The site on the HTH-type transcriptional regulator MhqR posed a problem of mixed chemistry. Its strands and loops presented arginines and other polar side chains, while the neighboring helices and several prolines offered nonpolar surface, and a 63-residue minibinder had to accommodate both. All structures and binding outcomes here came from computation, and none was measured.

Target sequence: MGTHHQGTESERRALDAYIKLMRAAESVTLAVLPRLAEAGLTAGQFGVLEALMHLGPLPQHELASKLLRSSGNTSVVLANLERAGLVQRRRRHEDRRVQVVSLTPRGHQLIAEIFPRHAAVLARRMGVLNAAELEALGALCRKLGRGAESSRSSEEEAAARSGSQGAGAPRQPLTMVMSPRARGGYR

Starting binder sequence: MKEVDIDDLTDDQLIAREEYEDAVNYFYDKGKMSEEEYKTFMSLIRSVNFKEFRKEFYKFLTQ

Predicted complex (target, then binder):
Amino acid sequence: MGTHHQGTESERRALDAYIKLMRAAESVTLAVLPRLAEAGLTAGQFGVLEALMHLGPLPQHELASKLLRSSGNTSVVLANLERAGLVQRRRRHEDRRVQVVSLTPRGHQLIAEIFPRHAAVLARRMGVLNAAELEALGALCRKLGRGAESSRSSEEEAAARSGSQGAGAPRQPLTMVMSPRARGGYR
Amino acid sequence: MKEVDIDDLTDDQLIAREEYEDAVNYFYDKGKMSEEEYKTFMSLIRSVNFKEFRKEFYKFLTQ
């Protein structure tokens, strides 16, 4: 369903593209959720395990930021995963205020059992797009998520106090349960 | 290949190395890992090739 907005052609195109993007993302997300539930995992729990599998051990605050869980219950998710023996937390040796979250051996095994099936379901749903289309989609989504980082970002910062984002979007293989942004870091 | 001097590791690299060695030892001690695999994993960990380690360890776990 397109937009009924009567504004400029540019505004109409932007609204239409936004709506289609959100609908597509929701449709894809709904395809993968049942498989996570079968494994006894919430989307949040899977996101933590997947992030740790891909990125390795992470400080708890950095993990929370990457998952973009707005309710801020990353603490609860981590406590549950720790209780299940799937993650562990260790303090940095030289800064014991920082808790680094990592997978246990059982956590490694579990995510390795689940992730291939998750990836296969996702790939099948994304398979309505050919390889060139998938590449184009990724580039467009990366462009939307990162904003301008070049000298042109300096112009936007100078012109607007609203340009609050400082860092570019990270590169990470989140569960994509609509984790649209990271505060910076990985590419 | 080149083992990185432990004094050159950041705190986070040291934590990762310890976690990865623990995981590798766990599966090796249970008889689920060959001697060749063990040596390969330890080499990757100790040369701080963590990204490649995670890729290869994932393959091992999914076999």
């Amino acid at each position: 369903m397109g937009t009924h907005h009567q504004g400029t052609e540019s505004e109409r195109r932007a609204l239409d593209a936004y709506i289609k993007l959100m609908r597509a993302a929701e449709s894809v997300t709904l395809a993968v959720l049942p498989r996570l539930a079968e494994a006894g995992l919430t989307a949040g729990q899977f996101g933590v395990l997947e992030a740790l599998m891909h990125l390795g051990p992470l400080p708890q605050h950095e993990l929370a930021s990457k998952l973009l869980r707005s309710s801020g219950n990353t603490s609860v998710v981590l406590a549950n995963l720790e209780r299940a023996g799937l993650v562990q937390r260790r303090r940095r040796h030289e800064d014991r205020r920082v808790q680094v979250v990592s997978l246990t051996p059982r956590g490694h095994q579990l995510i390795a059992e689940i992730f291939p099936r998750h990836a296969a379901v996702l790939a099948r749903r994304m398979g309505v797009l050919n390889a060139a289309e998938l590449e184009a989609l990724g580039a467009l989504c990366r462009k939307l998520g990162r904003g301008a980082e070049s000298s042109r970002s300096s112009e936007e910062e100078a012109a607007a106090r609203s340009g609050s984002q400082g860092a570019g979007a990270p590169r990470q293989p989140l569960t994509m349960v609509m984790s649209p942004r990271a505060r910076g870091g990985y590419r | 290949m080149k083992e990185v001097d432990i004094d050159d590791l950041t705190d986070d690299q040291l934590i990762a190395r310890e976690e990865y060695e623990d995981a590798v030892n766990y599966f090796y001690d249970k008889g689920k890992m060959s001697e060749e695999e063990y040596k390969t994993f330890m080499s990757l960990i100790r040369s701080v090739n963590f990204k490649e380690f995670r890729k290869e360890f994932y393959k091992f776990l999914t076999q």

In the starting model, the binder's helix 1 ran from the target's R92–E94 loop past V100, S102 and P57 to P105 and Q109. The binder's helix 3 lay against the target's M53–G56 and H108–P116 stretches. Every edit below refers to a binder residue.

## Design 1: A16S and F27T

A quick look at A16S with F27T suggested much weaker predicted binding than for the starting design. In helix 1, A16 had rested on the target's P57, and F27 on its Q109. The variant could not be placed reliably, so its contacts were unknown. Serine added polarity beside a proline ring and threonine removed a broad nonpolar face, either of which might have been costly. Neither edit was kept.

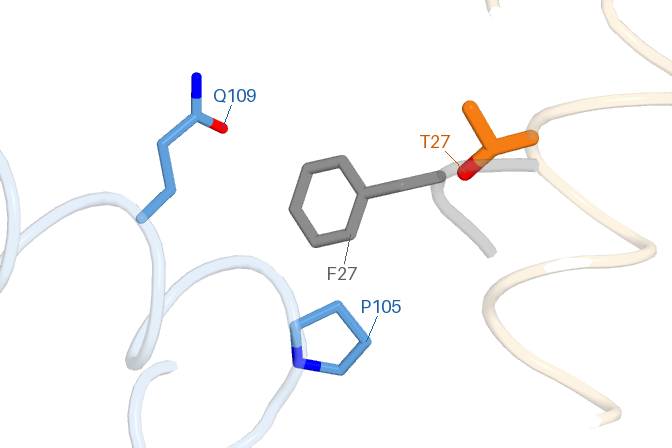
F27T is laid onto the earlier design's pose near the target's P105 and Q109, with the old side chain gray, the new one orange and target residues blue. In every panel, a dashed line is a polar contact in that particular model; the text follows the consensus of the predictions, so the two can differ.

## Design 2: F57L and Y58L

With F57L and Y58L, computed binding deteriorated relative to the best design so far, still the starting sequence. In helix 3, F57 had leaned on the target's H108, while Y58 covered its M53, A112, F115 and P116. No dependable binding arrangement emerged for the variant. Leucine preserved nonpolar character but offered less reach and no flat face, suggesting that at least one of these positions benefited from a ring. Both edits were dropped.

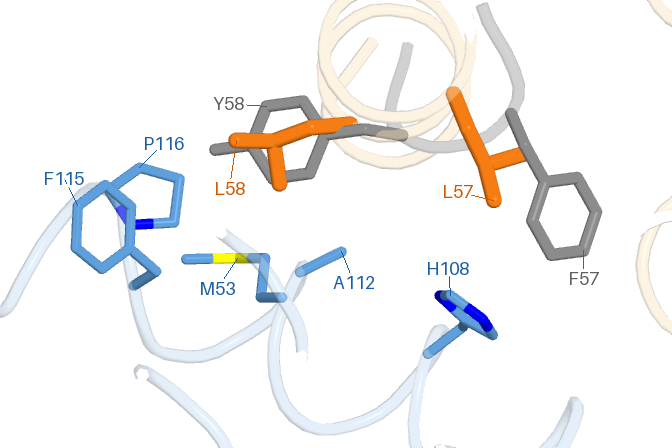
Y58L and F57L are shown with the target's M53, H108, A112, F115 and P116.

## Design 3: D12E and F27H

The D12E and F27H variant underperformed the best design so far in predicted binding. D12, in helix 1, had formed a salt bridge with the target's R92. Glutamate kept the charge on a longer arm, while histidine put a smaller, more polar ring where F27 had met the target's Q109. The model left the variant's placement uncertain, so a disturbed salt bridge could not be distinguished from poorer packing. The starting design stayed.

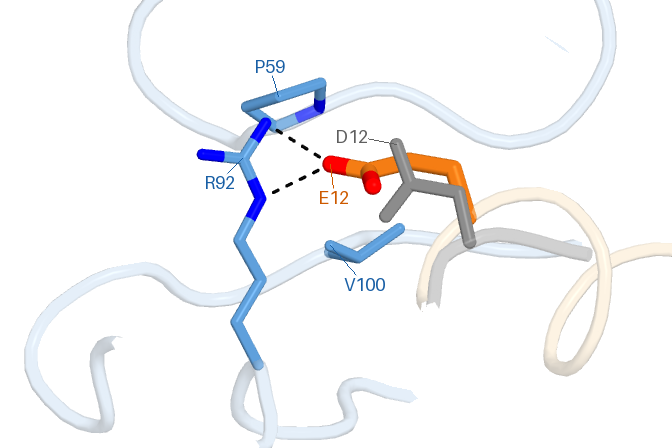
D12E is shown with the target's P59, R92 and V100.

## Design 4: E19Q

The binder bearing E19Q was predicted to engage the target more tightly than the best design so far. In helix 1, E19 had touched the target's S102 and hydrogen-bonded to its H108. Q19 hydrogen-bonded to S102 instead and also lay against the target's Q88.

An amide can both donate and accept hydrogen bonds and is easier to bury than a carboxylate, which probably suited this uncharged polar patch. The gain came even though the binder's D22 lost its salt bridge to the target's R90, and the binder's R54 no longer packed against the target's H54. E19Q was carried forward.

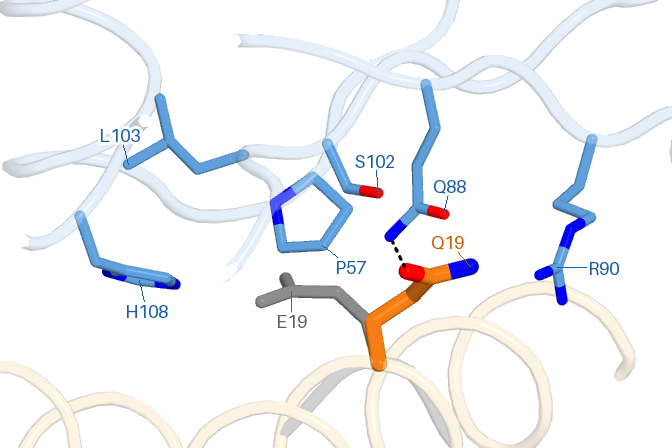
E19Q is shown with the target's P57, Q88, R90, S102, L103 and H108.

## Design 5: D11Y and Y26W

The sequence containing D11Y and Y26W bound far more loosely in the model than the best design so far. In helix 1, D11 had hydrogen-bonded to the backbone of the target's H93 and E94, despite the nearby negative charge of E94, and Y26 had rested on the target's P105. The variant found no convincing position. Tyrosine removed the like-charge pairing but may have sacrificed the backbone bonds, and tryptophan may have crowded the proline. Both were discarded.

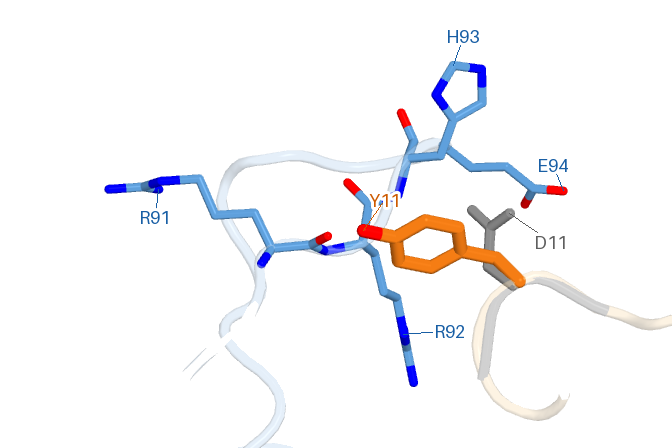
D11Y is laid onto the earlier design's pose beside the target's R91, R92, H93 and E94.

## Design 6: Y58F

On a quick pass, Y58F seemed neutral for predicted binding. In the best design so far, Y58 had contacted the target's M53 and F115. F58 retained those and added the target's A112 and P116, while the binder's R54 regained the target's H54. The hydroxyl therefore appeared dispensable on this nonpolar patch, although the broader contact brought no clear benefit. Y58 was retained.

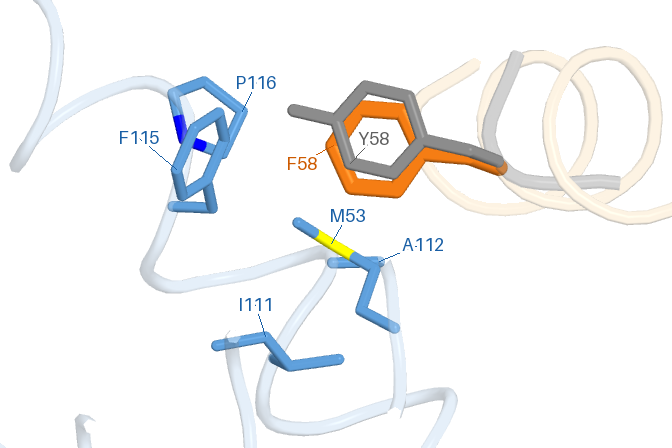
Y58F is shown with the target's M53, I111, A112, F115 and P116.

## Design 7: Q19S and A23S

With Q19S and A23S, computed binding improved over the best design so far. S19 kept the hydrogen bond to the target's S102 but gave up glutamine's packing against the target's Q88 and S102. One turn along helix 1, A23 had only grazed the target's P105 and H108, whereas S23 settled against P105. A shorter polar group at 19 and slightly more bulk at 23 may have let the helix sit better, but their contributions could not be separated. Both were carried forward.

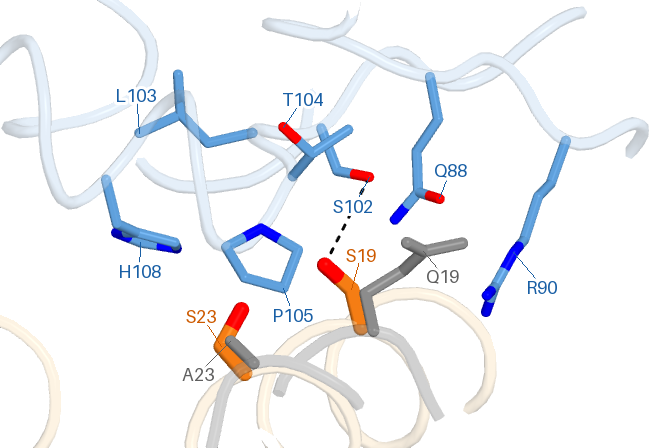
Q19S and A23S are shown with the target's Q88, R90, S102, L103, T104, P105 and H108.

## Design 8: F57V and L61F

The modelled binding of the F57V and L61F variant fell far short of the best design so far. F57 had packed against the target's H108, which V57 hardly reached. L61 had contacted the target's H108 and A112, but F61 shifted to Q109 and A112. The binder's Y58 and T62 also lost contact with that alanine. Moving the bulk one turn along helix 3 apparently uncovered the histidine and disturbed the neighboring packing. Neither edit survived.

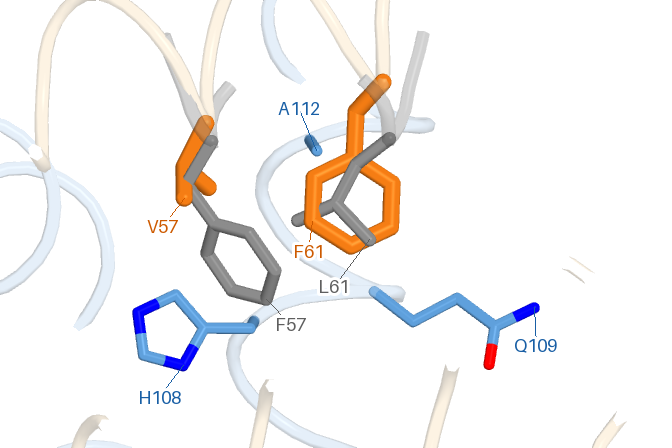
L61F and F57V are shown with the target's H108, Q109 and A112.

## Design 9: I15L and Y26D

The binder bearing I15L and Y26D was expected to engage the target about as tightly as the best design so far. Like I15, L15 lay against the target's R90 and V100, and D26 still touched the target's P105 without tyrosine's ring.

Nearby, the binder's S23 and F27 moved from the target's P105 to its H108, with S23 forming a hydrogen bond there, and S19 lost its bond to the target's S102. These exchanges may have balanced out. The pair was not adopted.

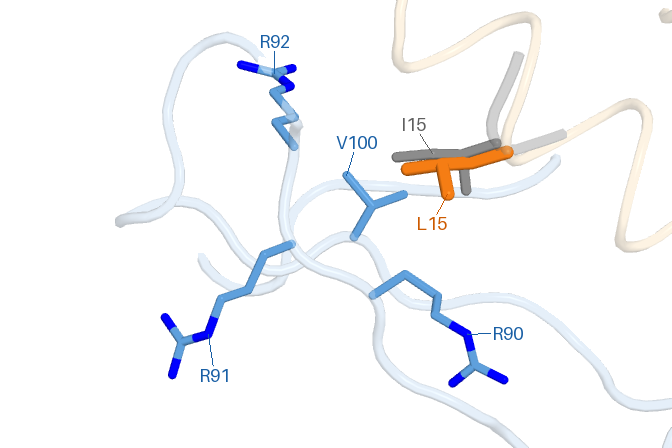
I15L is shown with the target's R90, R91, R92 and V100.

## Design 10: F27L

The sequence containing F27L was predicted to bind much more loosely than the best design so far. F27 had spanned the target's P105 and Q109, but L27 reached only Q109. Aromatic faces pack well against proline, so losing that contact was a plausible cause. The setbacks with threonine and histidine here also fitted a need for a large, flat, nonpolar side chain, though only this design isolated the position. F27 stayed.

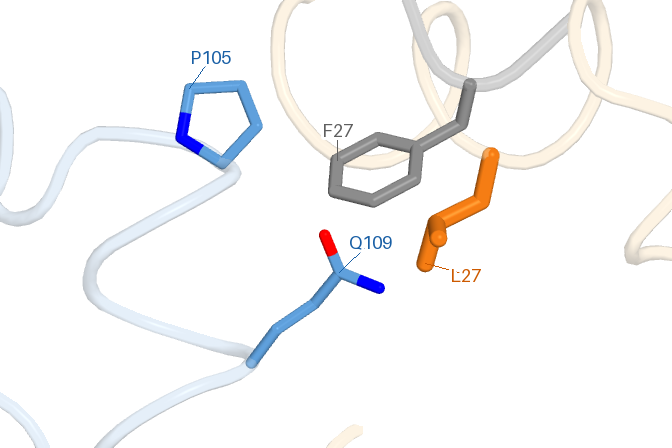
F27L is shown with the target's P105 and Q109.

## Design 11: I15R and A16K

At first glance, I15R with A16K seemed to hurt predicted binding severely. I15 had packed against the target's R90 and V100, and A16 against its P57. The variant had no trustworthy placement. Two long cations may have been too bulky for these nonpolar contacts, and the target's R90 and R92 could have repelled them. The best design so far was unchanged.

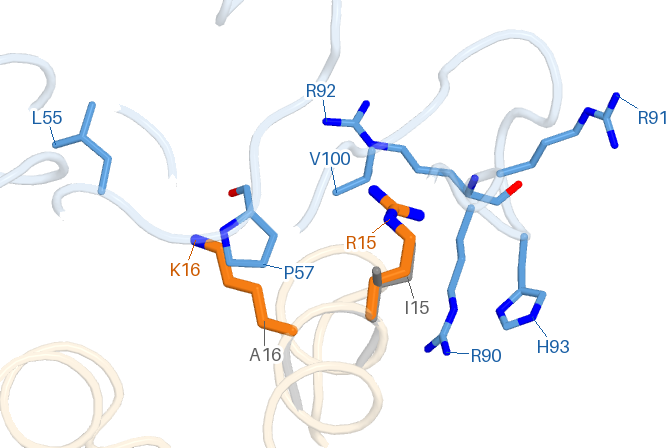
I15R and A16K are laid onto the earlier design's pose near the target's L55, P57, R90, R91, R92, H93 and V100.

## Design 12: K32Y

With K32Y, computed binding deteriorated sharply relative to the best design so far. K32 sat in a binder loop and only brushed the target's Q109, yet exchanging its flexible, charged chain for a ring left the complex without a reliable arrangement. That faint contact did not explain so large a loss. Lysine was kept.

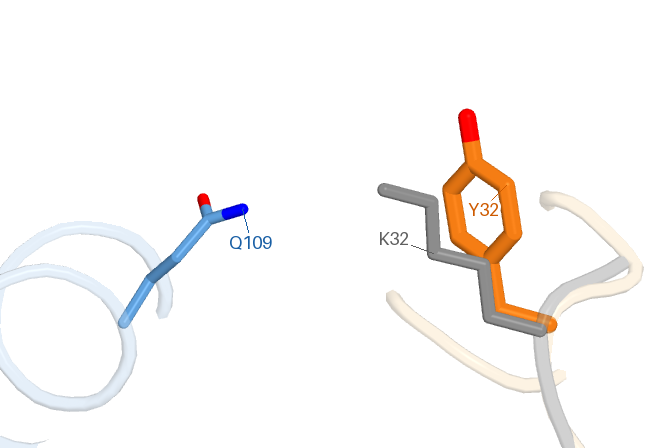
K32Y is laid onto the earlier design's pose near the target's Q109.

## Design 13: K51H

The K51H variant's predicted binding roughly paralleled that of the best design so far. Neither lysine nor histidine at this helix 3 position made lasting contact with the target, consistent with little effect from the change in shape and charge. The edit was set aside.

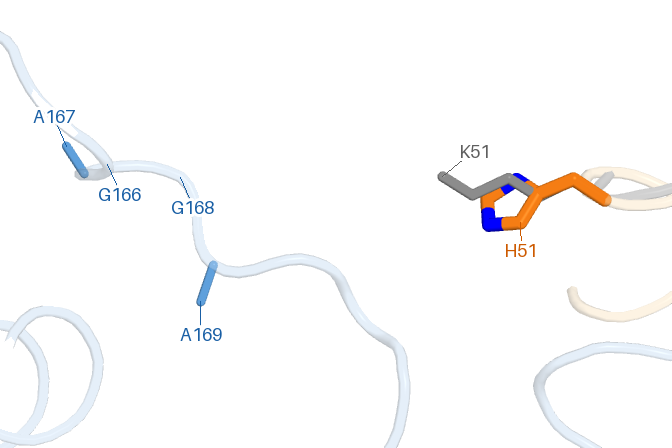
K51H is shown with the target's G166, A167, G168 and A169.

## Design 14: S23T and T62I

The binder bearing S23T and T62I engaged the target about as tightly in the model as the best design so far. T23 kept serine's contact with the target's P105 and added its H108. In helix 3, T62 had touched the target's A112, and I62 extended to its P116 as well. There was apparently room for both larger side chains, but no net reward, and neither was carried forward.

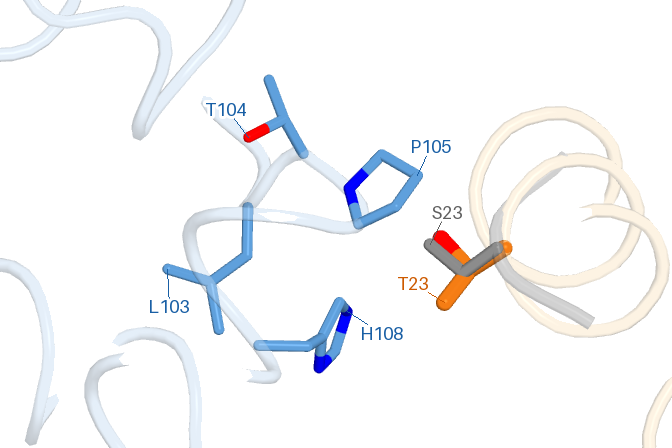
S23T is shown with the target's L103, T104, P105 and H108.

## Design 15: D22Q and K55I

The sequence containing D22Q and K55I was computed to bind more tightly than the best design so far. In that design, D22 had again formed a salt bridge with the target's R90. Q22 traded it for a hydrogen bond to the target's Q88 and packing against its P105. Neither K55 nor I55, in helix 3, touched the target consistently. The longer, neutral amide offered the more direct explanation, but an indirect effect of isoleucine could not be excluded. Both edits were kept.

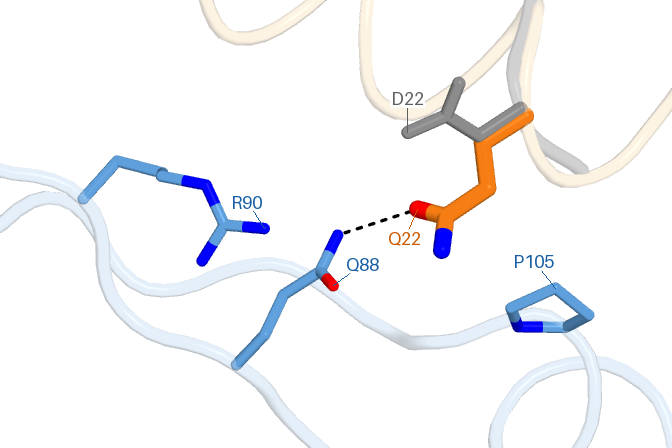
D22Q is shown with the target's Q88, R90 and P105.

## The resulting binder

Design 15 was the best overall, differing from the start by E19S, D22Q, A23S and K55I. Its predicted binding was far stronger than the starting design's, and its interface was modelled with confidence. In this model, S19 hydrogen-bonded to both the target's S102 and the backbone of its L103.

Final binder sequence: MKEVDIDDLTDDQLIARESYEQSVNYFYDKGKMSEEEYKTFMSLIRSVNFKEFRIEFYKFLTQ

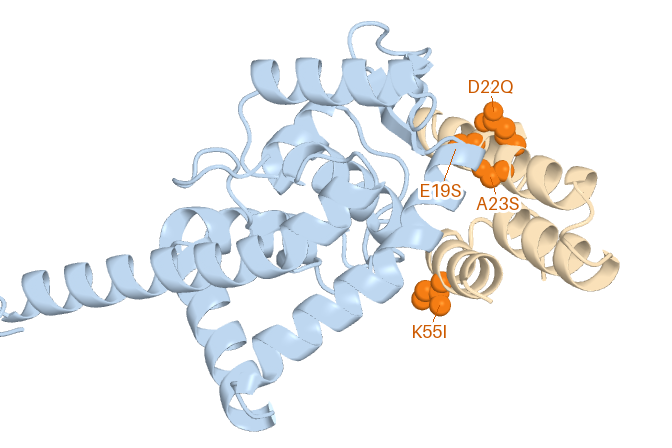
The whole final complex is shown with the target pale blue, the binder pale orange and the side chains that differ from the start as orange spheres.

## What this target wants

In the middle of binder helix 1, the predictions favored uncharged polar side chains: serine at 19 and 23 and glutamine at 22, facing the target's Q88 and S102–P105. Only the removal of the charge at 19 was tested alone. They also favored phenylalanine at 27, spanning the target's P105 and Q109. Earlier in that helix, the preferred design kept D11 on the target's loop backbone, D12 paired with its R92, an aliphatic residue at 15 over its V100, and a small alanine at 16 against its P57.

On helix 3, the predictions favored F57 and L61 around the target's H108, with tyrosine or phenylalanine at 58 over its M53 and F115. The binder's R54 bonded to the backbone of the target's H54 but was never varied. Binder positions 26, 51 and 62 appeared more permissive, at least in some combinations.

The clearest edits to avoid were F27L and K32Y, each predicted to be very costly alone. Paired edits also argued against long cations at 15 and 16, larger rings at 11 and 26, and designs that removed the ring at 57. Extra contacts alone did not reliably improve predicted binding.